Client: The target is thioredoxin-dependent peroxiredoxin, with this sequence: MLDVGDEAPEFELPNQHDETVRRSDFEGERLVVYFYPRANTEGCTTEACAFNDANPDFDDRGVNVVGISDDPVADLESFADDYDLAFDLCSDEMGEVATLYDSYGEKQMFGNTFDGVFRNTYVVGPDGRIEAVYEDVTPEGHAEEILADLEESSTELAP

The starting minibinder is: GRRELKKEIEKAAKEMEEFYKKGPMEVYKRAKEVMEKRGFSEEIIKIFLKLQDTGMPPHLIFNYFIDEGLVPEEEILKAMREALKLLRR

A model of the two together, with the target as the first chain:
């Protein structure tokens, strides 16, 4: 995992509309970057829908959300259409951005080995530095967890 | 025999992997559709969906079913072949 205070790695990835999204596009505002293993699964859908439903609360705090997986753009377009997801879902087909965020690697499950994206989340501050790290997250309640943590980080520190 | 069956399963798995690299979503959908059509139990389909959520490719999920004795090798091969038939269309 990257550490709090580290500069968040830059990325330049196509979203579900084949539009380029850069980490630097969000300078001056907070950015939630969450990694997930596979679009259009029960867990990943629960997580994406919760972020989508929470979007007004994130917007009220000046916080943007980007989801990153190794799915191709066409699969992400279908995913977003199926669940009316409005925030950016970015395609990292080669796992290069996930690797930079220490969120890609070998998984071993029931005697099988495969490479994939780990379910981790980073909160990037307005200055481009990591403010929070969530490792091996559970999809249920994750968006709410982040909102609660932002509230506890207090109005004294947040703009 | 059994060695021939295992060779055919490996061949089908390699082809499924090639489709998976191009479009994971379609391979999962077709595999699930075929399992349902062929009468795989609700418990087996739930396990498939849980493993899919981790990003495990469908051909490896099918290997798990074989290795744990949850589904006979012959039934897995039939499901793989039927899914591949749909993917080739």
């Amino acid at each position: 995992m990257l550490d709090v205070g580290d500069e968040a790695p830059e990325f330049e990835l196509p979203n579900q509309h084949d539009e380029t999204v850069r980490r630097s596009d969000f300078e001056g505002e907070r950015l939630v970057v969450y990694f997930y293993p596979r679009a259009n699964t029960e867990g990943c859908t629960t997580e994406a829908c919760a972020f989508n439903d929470a979007n007004p609360d994130f917007d009220d705090r000046g916080v943007n959300v980007v989801g990153i997986s190794d799915d191709p753009v066409a699969d992400l377009e279908s995913f977003a259409d199926d669940y009316d997801l409005a925030f950016d879902l970015c395609s990292d087909e080669m796992g290069e951005v996930a690797t930079l965020y220490d969120s890609y690697g070998e998984k071993q499950m029931f005697g099988n080995t495969f490479d994939g994206v780990f379910r981790n989340t980073y909160v990037v501050g307005p200055d481009g530095r990591i403010e929070a790290v969530y490792e091996d997250v559970t999809p249920e309640g994750h968006a709410e967890e982040i909102l609660a943590d932002l509230e506890e980080s207090s109005t004294e520190l947040a703009p | 025999g059994r060695r021939e069956l295992k060779k055919e399963i490996e061949k089908a798995a390699k082809e499924m992997e090639e489709f998976y690299k191009k479009g994971p979503m379609e391979v999962y959908k077709r595999a699930k559709e075929v399992m349902e059509k062929r009468g795989f139990s609700e418990e087996i389909i739930k396990i498939f969906l849980k493993l899919q959520d981790t990003g495990m490719p469908p051909h490896l999920i099918f290997n798990y079913f074989i290795d744990e004795g949850l589904v006979p090798e012959e039934e897995i091969l039939k499901a793989m072949r039927e899914a591949l038939k749909l993917l080739r269309r």

Consultant: Every structure here, and every gain, loss or lack of change, is a computed estimate rather than a measurement.

Client: What happens with P24G and M56F in the binder?

Consultant: Computed binding goes down. P24, on helix 2, rests against the target's R38 and P72; glycine gives that up and makes a backbone hydrogen bond to target D75. In the binder's loop, F56 keeps methionine's contacts with target M109 and F114 and adds N112. Losing proline's ring and rigidity may be the cost, but the swaps aren't separated.

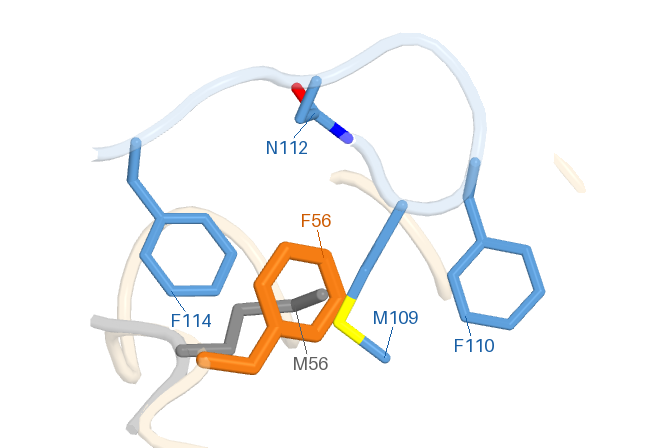
M56F beside target M109, F110, N112 and F114, with the old side chain gray, the new one orange and target residues blue. Throughout, dashed lines are the polar contacts of just the one model drawn; only those that persist from model to model count as bonds in the text.

Client: What about F19L with E42K?

Consultant: Predicted affinity is essentially unchanged, so the parent sequence stays. Neither binder position, on helices 1 and 3 respectively, has a lasting contact with the target before or after, which probably explains why even a charge reversal passes unnoticed.

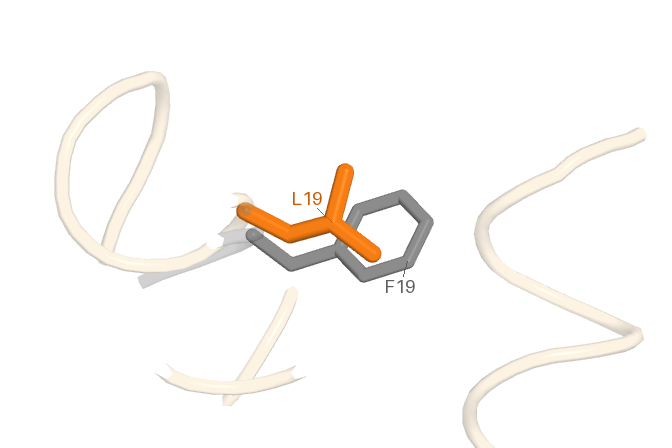
F19L, with no target residue near enough to be drawn.

Client: And G23S alone?

Consultant: This variant is more likely to bind, by the model, and becomes the parent sequence. The glycine, in the loop before helix 2, only grazes target D75. Serine hydrogen-bonds to it, and a small hydroxyl is a natural partner for a carboxylate.

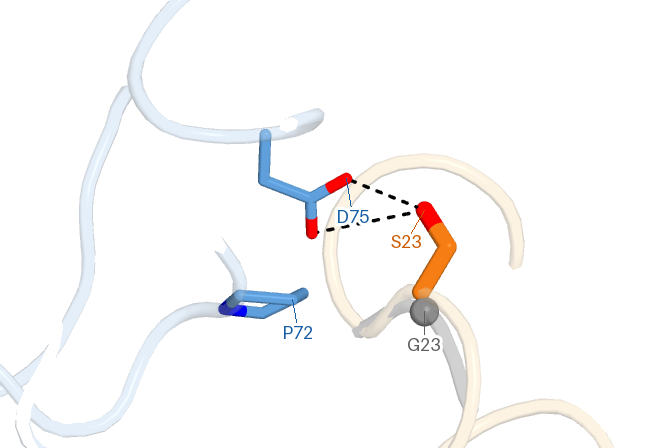
G23S with target P72 and D75.

Client: How does M25G with P57N fare?

Consultant: Computed binding drops sharply, and both swaps are discarded. The binder's M25 lies against target N40, D75, S78 and F79, whereas glycine keeps only the backbone hydrogen bond to D75. The loop residue P57 sits on target F114, which asparagine hardly reaches. Stripping nonpolar packing from two patches at once is the likely cause.

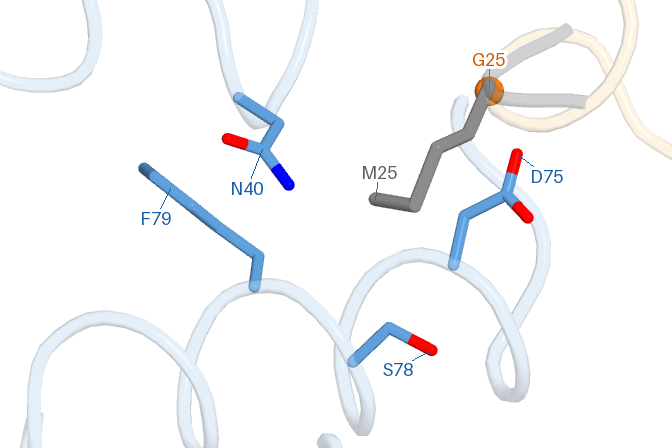
M25G with target N40, D75, S78 and F79.

Client: Suppose the binder takes P24R and L51R?

Consultant: That is expected to reduce affinity greatly, so the parent sequence stands. P24 normally meets target R38 and P72, and L51 on helix 3 meets target F110. The variant has no reliable predicted placement, so its contacts are unknown. An arginine crowded beside target R38 might be repelled, though either swap could be responsible.

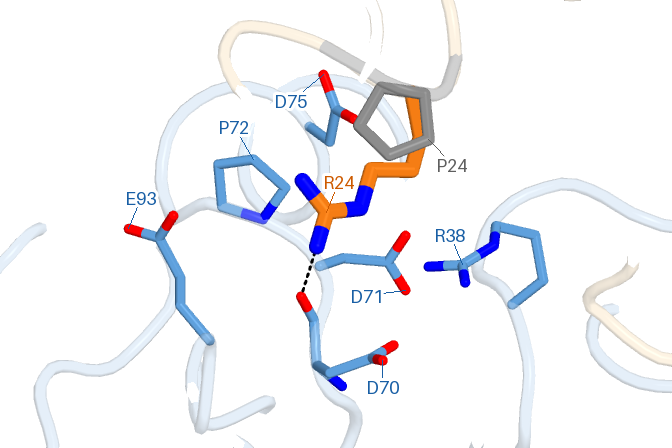
P24R with target R38, D70, D71, P72, D75 and E93.

Client: What do K22L and P24I do?

Consultant: The variant is less likely to bind, by the model, and is set aside. The binder's K22, on helix 1, loses a faint contact with target P72. I24 still leans on target R38 but lacks proline's contact with P72. That suggests shape matters here as well as nonpolar character, although K22L may share the blame.

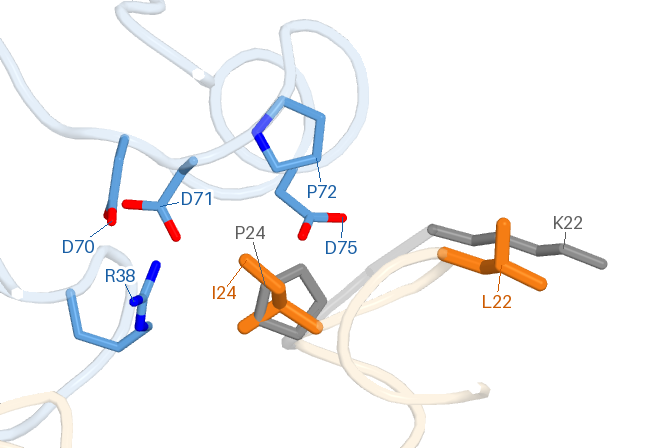
P24I and K22L with target R38, D70, D71, P72 and D75.

Client: What about K21L and Q52L?

Consultant: Computed binding goes up, and both enter the parent sequence. Binder position 21 loses a marginal contact with target E93. On helix 3, Q52 sits against target T41, while leucine only skims R38 and T41. Elsewhere, the binder's Y28 gains hydrogen bonds to the backbone of target A39 and N40, its D53 gains packing on target G43, and its M56 leaves target M109. The leucines' own contacts don't explain the gain; a shift in fit might.

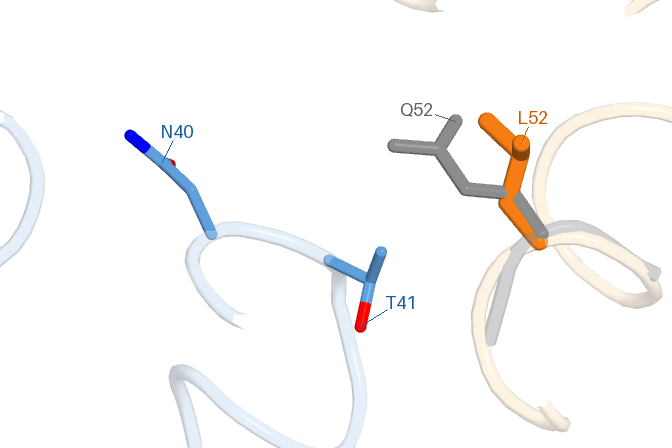
Q52L with target N40 and T41.

Client: And M25V together with L60H?

Consultant: The model makes this variant far less likely to bind, so neither stays. V25 keeps its contacts with target D75 and picks up A39, but loses N40, S78 and F79. On helix 4, L60 covers target N112 and F114, whereas histidine just brushes N112 and T113. The binder's Y28 also loses contacts, and its M56 trades target N112 for M109. Valine is plausibly too short, and histidine too polar.

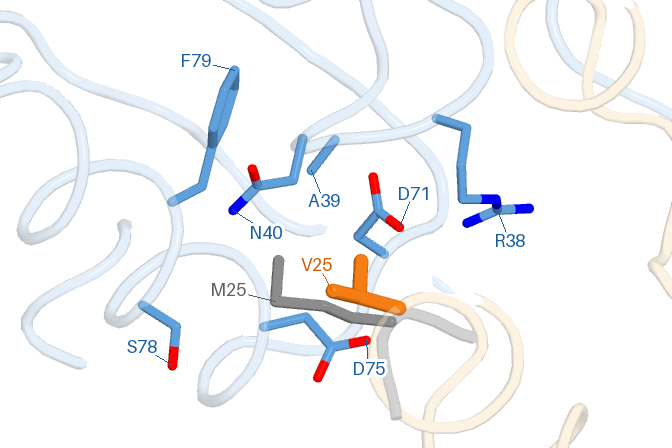
M25V with target R38, A39, N40, D71, D75, S78 and F79.

Client: What if L52Q restores the glutamine?

Consultant: The swap is expected to reduce affinity, so L52 remains. Q52 again rests on target T41, but the binder's Y28 loses its hydrogen bonds to the target backbone, and its M56 moves from target N112 to M109. This single swap shows that the predictions prefer leucine to glutamine here, despite its lighter contact, perhaps through how the neighbouring residues settle.

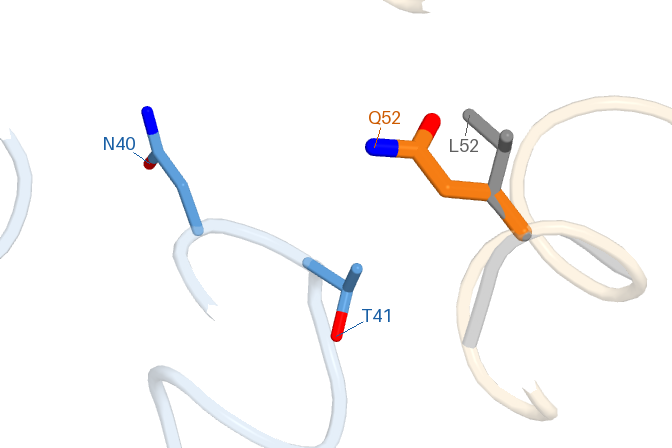
L52Q with target N40 and T41.

Client: How about Y28D with A83V?

Consultant: The pair is expected to enhance affinity and joins the parent sequence. Y28, on helix 2, lies against target R38, N40 and T41 and hydrogen-bonds to the backbone of A39 and N40. Aspartate only grazes R38 and T41, and binder position 83, on helix 5, has no lasting target contact either way. The contacts don't account for this result. A negative charge near target R38 could help, as could valine's effect on the binder's fold, but neither is tested alone.

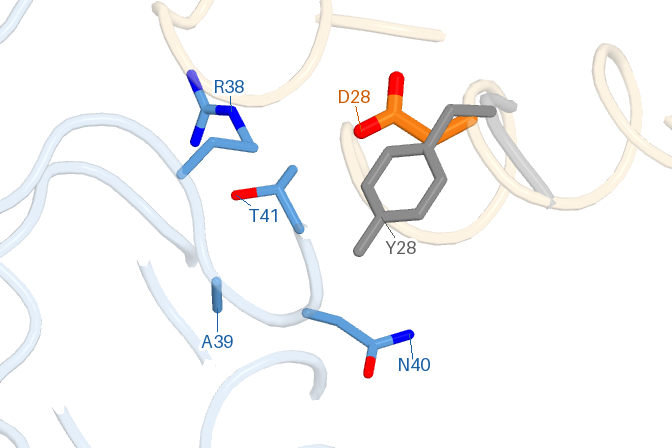
Y28D with target R38, A39, N40 and T41.

Client: What comes of L52Y and T54D?

Consultant: Computed binding falls steeply, and the parent sequence is kept. Y52 presses on target R38 and T41 more fully than leucine does. D54, also on helix 3, preserves threonine's backbone hydrogen bond to target K107 and its packing on M109. The binder's M56 regains target M109, while its D53 loses packing on target G43. Tyrosine's bulk may disturb D53, or a charge may sit poorly against M109; these small contact changes leave it open.

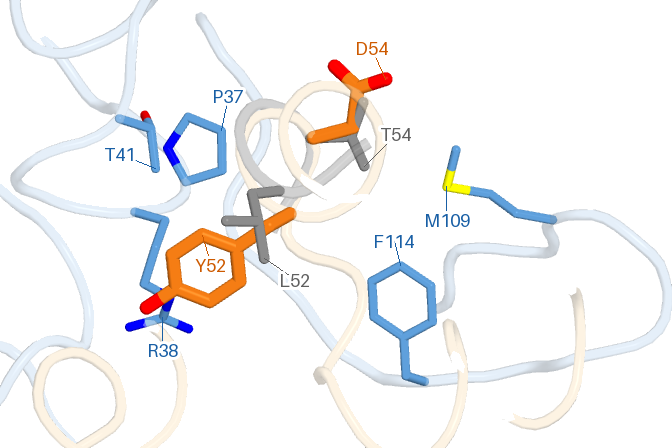
T54D and L52Y with target P37, R38, T41, M109 and F114.

Client: And Y20R with P57D?

Consultant: This variant is much less likely to bind, by the model, and is dropped. In the parent sequence, Y20 on helix 1 hydrogen-bonds to target R38, and P57 lies on target F114. No dependable arrangement emerges for the variant. Arginine facing arginine and a carboxylate against an aromatic ring are both plausible liabilities.

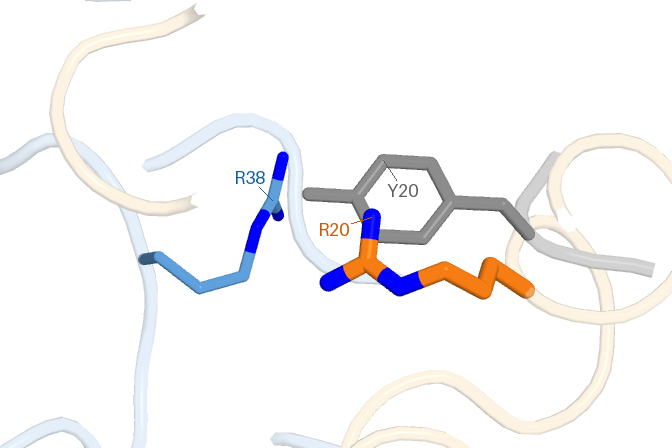
Y20R, laid onto the parent sequence's pose, with target R38.

Client: What do Y20V and L60A give?

Consultant: Computed binding goes down, so neither is adopted. Valine cannot make tyrosine's hydrogen bond to target R38, and alanine loses leucine's contacts with target N112 and F114. The binder's P24 also slips off target R38, and its M25 off target F79. Its D28 now forms a salt bridge with R38, and its L52 packs there too, but these apparently fail to compensate.

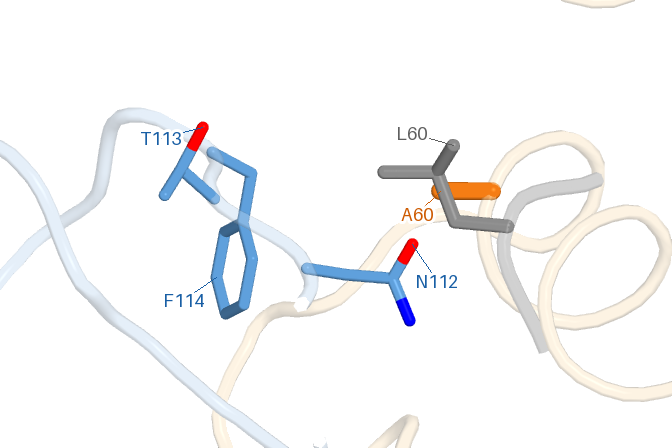
L60A with target N112, T113 and F114.

Client: What about Y20E and M56K?

Consultant: A large reduction in affinity is expected, and the parent sequence holds. The swaps replace Y20, which hydrogen-bonds to target R38, and M56, which packs against target N112 and F114. The model cannot place the variant with confidence. Glutamate might seem a good match for R38, but any benefit could be outweighed by losing tyrosine's reach or putting lysine's charge on a largely nonpolar patch.

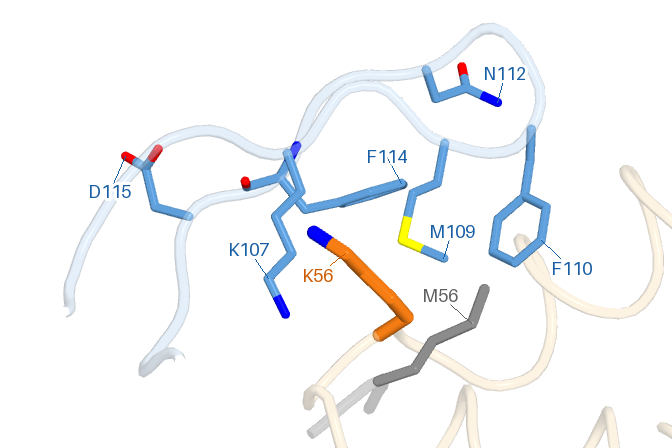
M56K with target K107, M109, F110, N112, F114 and D115.

Client: And K29H with L51G?

Consultant: Computed binding stays about level, and the parent sequence is retained. K29, on helix 2, has only glancing contacts with target N40 and D82, which histidine lacks. Glycine gives up L51's packing on target F110, but the binder's I47 and M56 move onto that ring. Their cover may be why the leucine is dispensable here.

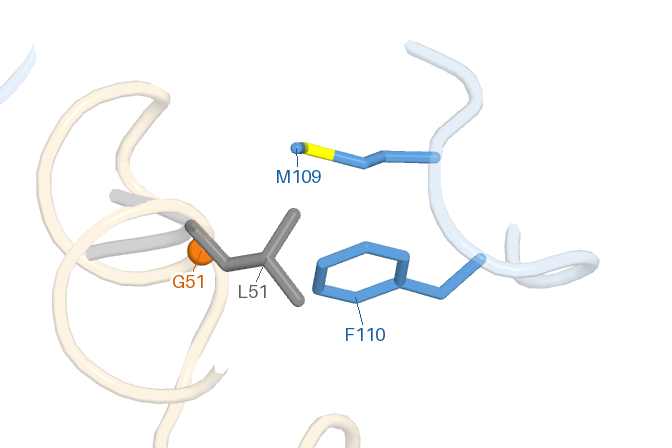
L51G with target M109 and F110.

Client: Which design comes out best overall?

Consultant: The one carrying K21L, G23S, Y28D, Q52L and A83V. It has a confidently predicted interface and is far more likely to bind than the start, by the model. Its sequence is: GRRELKKEIEKAAKEMEEFYLKSPMEVDKRAKEVMEKRGFSEEIIKIFLKLLDTGMPPHLIFNYFIDEGLVPEEEILKAMREVLKLLRR

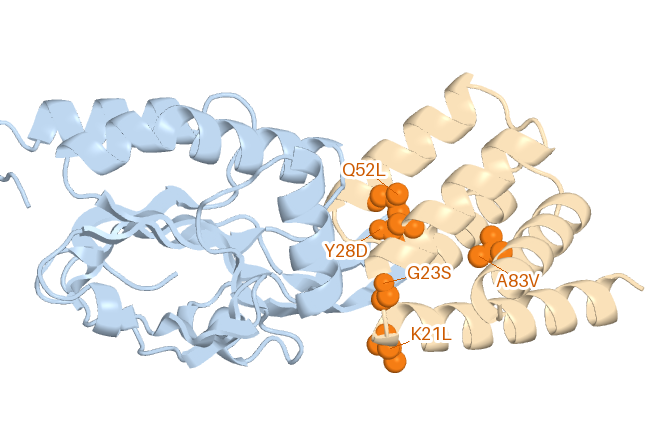
The final complex, with the target pale blue, the binder pale orange and side chains that differ from the start as orange spheres.

Client: So what does this target want from a binder?

Consultant: Around the target's R38, P72, D75 and F79, the predictions favor a hydrogen-bonding tyrosine at binder position 20, a small hydroxyl at 23, proline at 24 and a long nonpolar methionine at 25. Over the target's N112 and F114, they favor nonpolar cover from the binder's M56, P57 and L60, with its Y64 and L51 on target F110, though L51 appears replaceable.

Between these patches, the binder's D53 forms a salt bridge with target R119 and hydrogen-bonds to T41 and the backbone of G43 and C44. It is never swapped, so its importance is inferred from those contacts. Beside it, the predictions favor leucine at 52 and keeping T54 against target K107 and M109. Aspartate at 28 is favored only as part of a pair.

They disfavor replacing Y20 or P24, shortening M25 or L60, and putting polar or charged side chains against target F114, although all that evidence comes from paired swaps. Extra contacts alone are no guarantee of higher predicted affinity.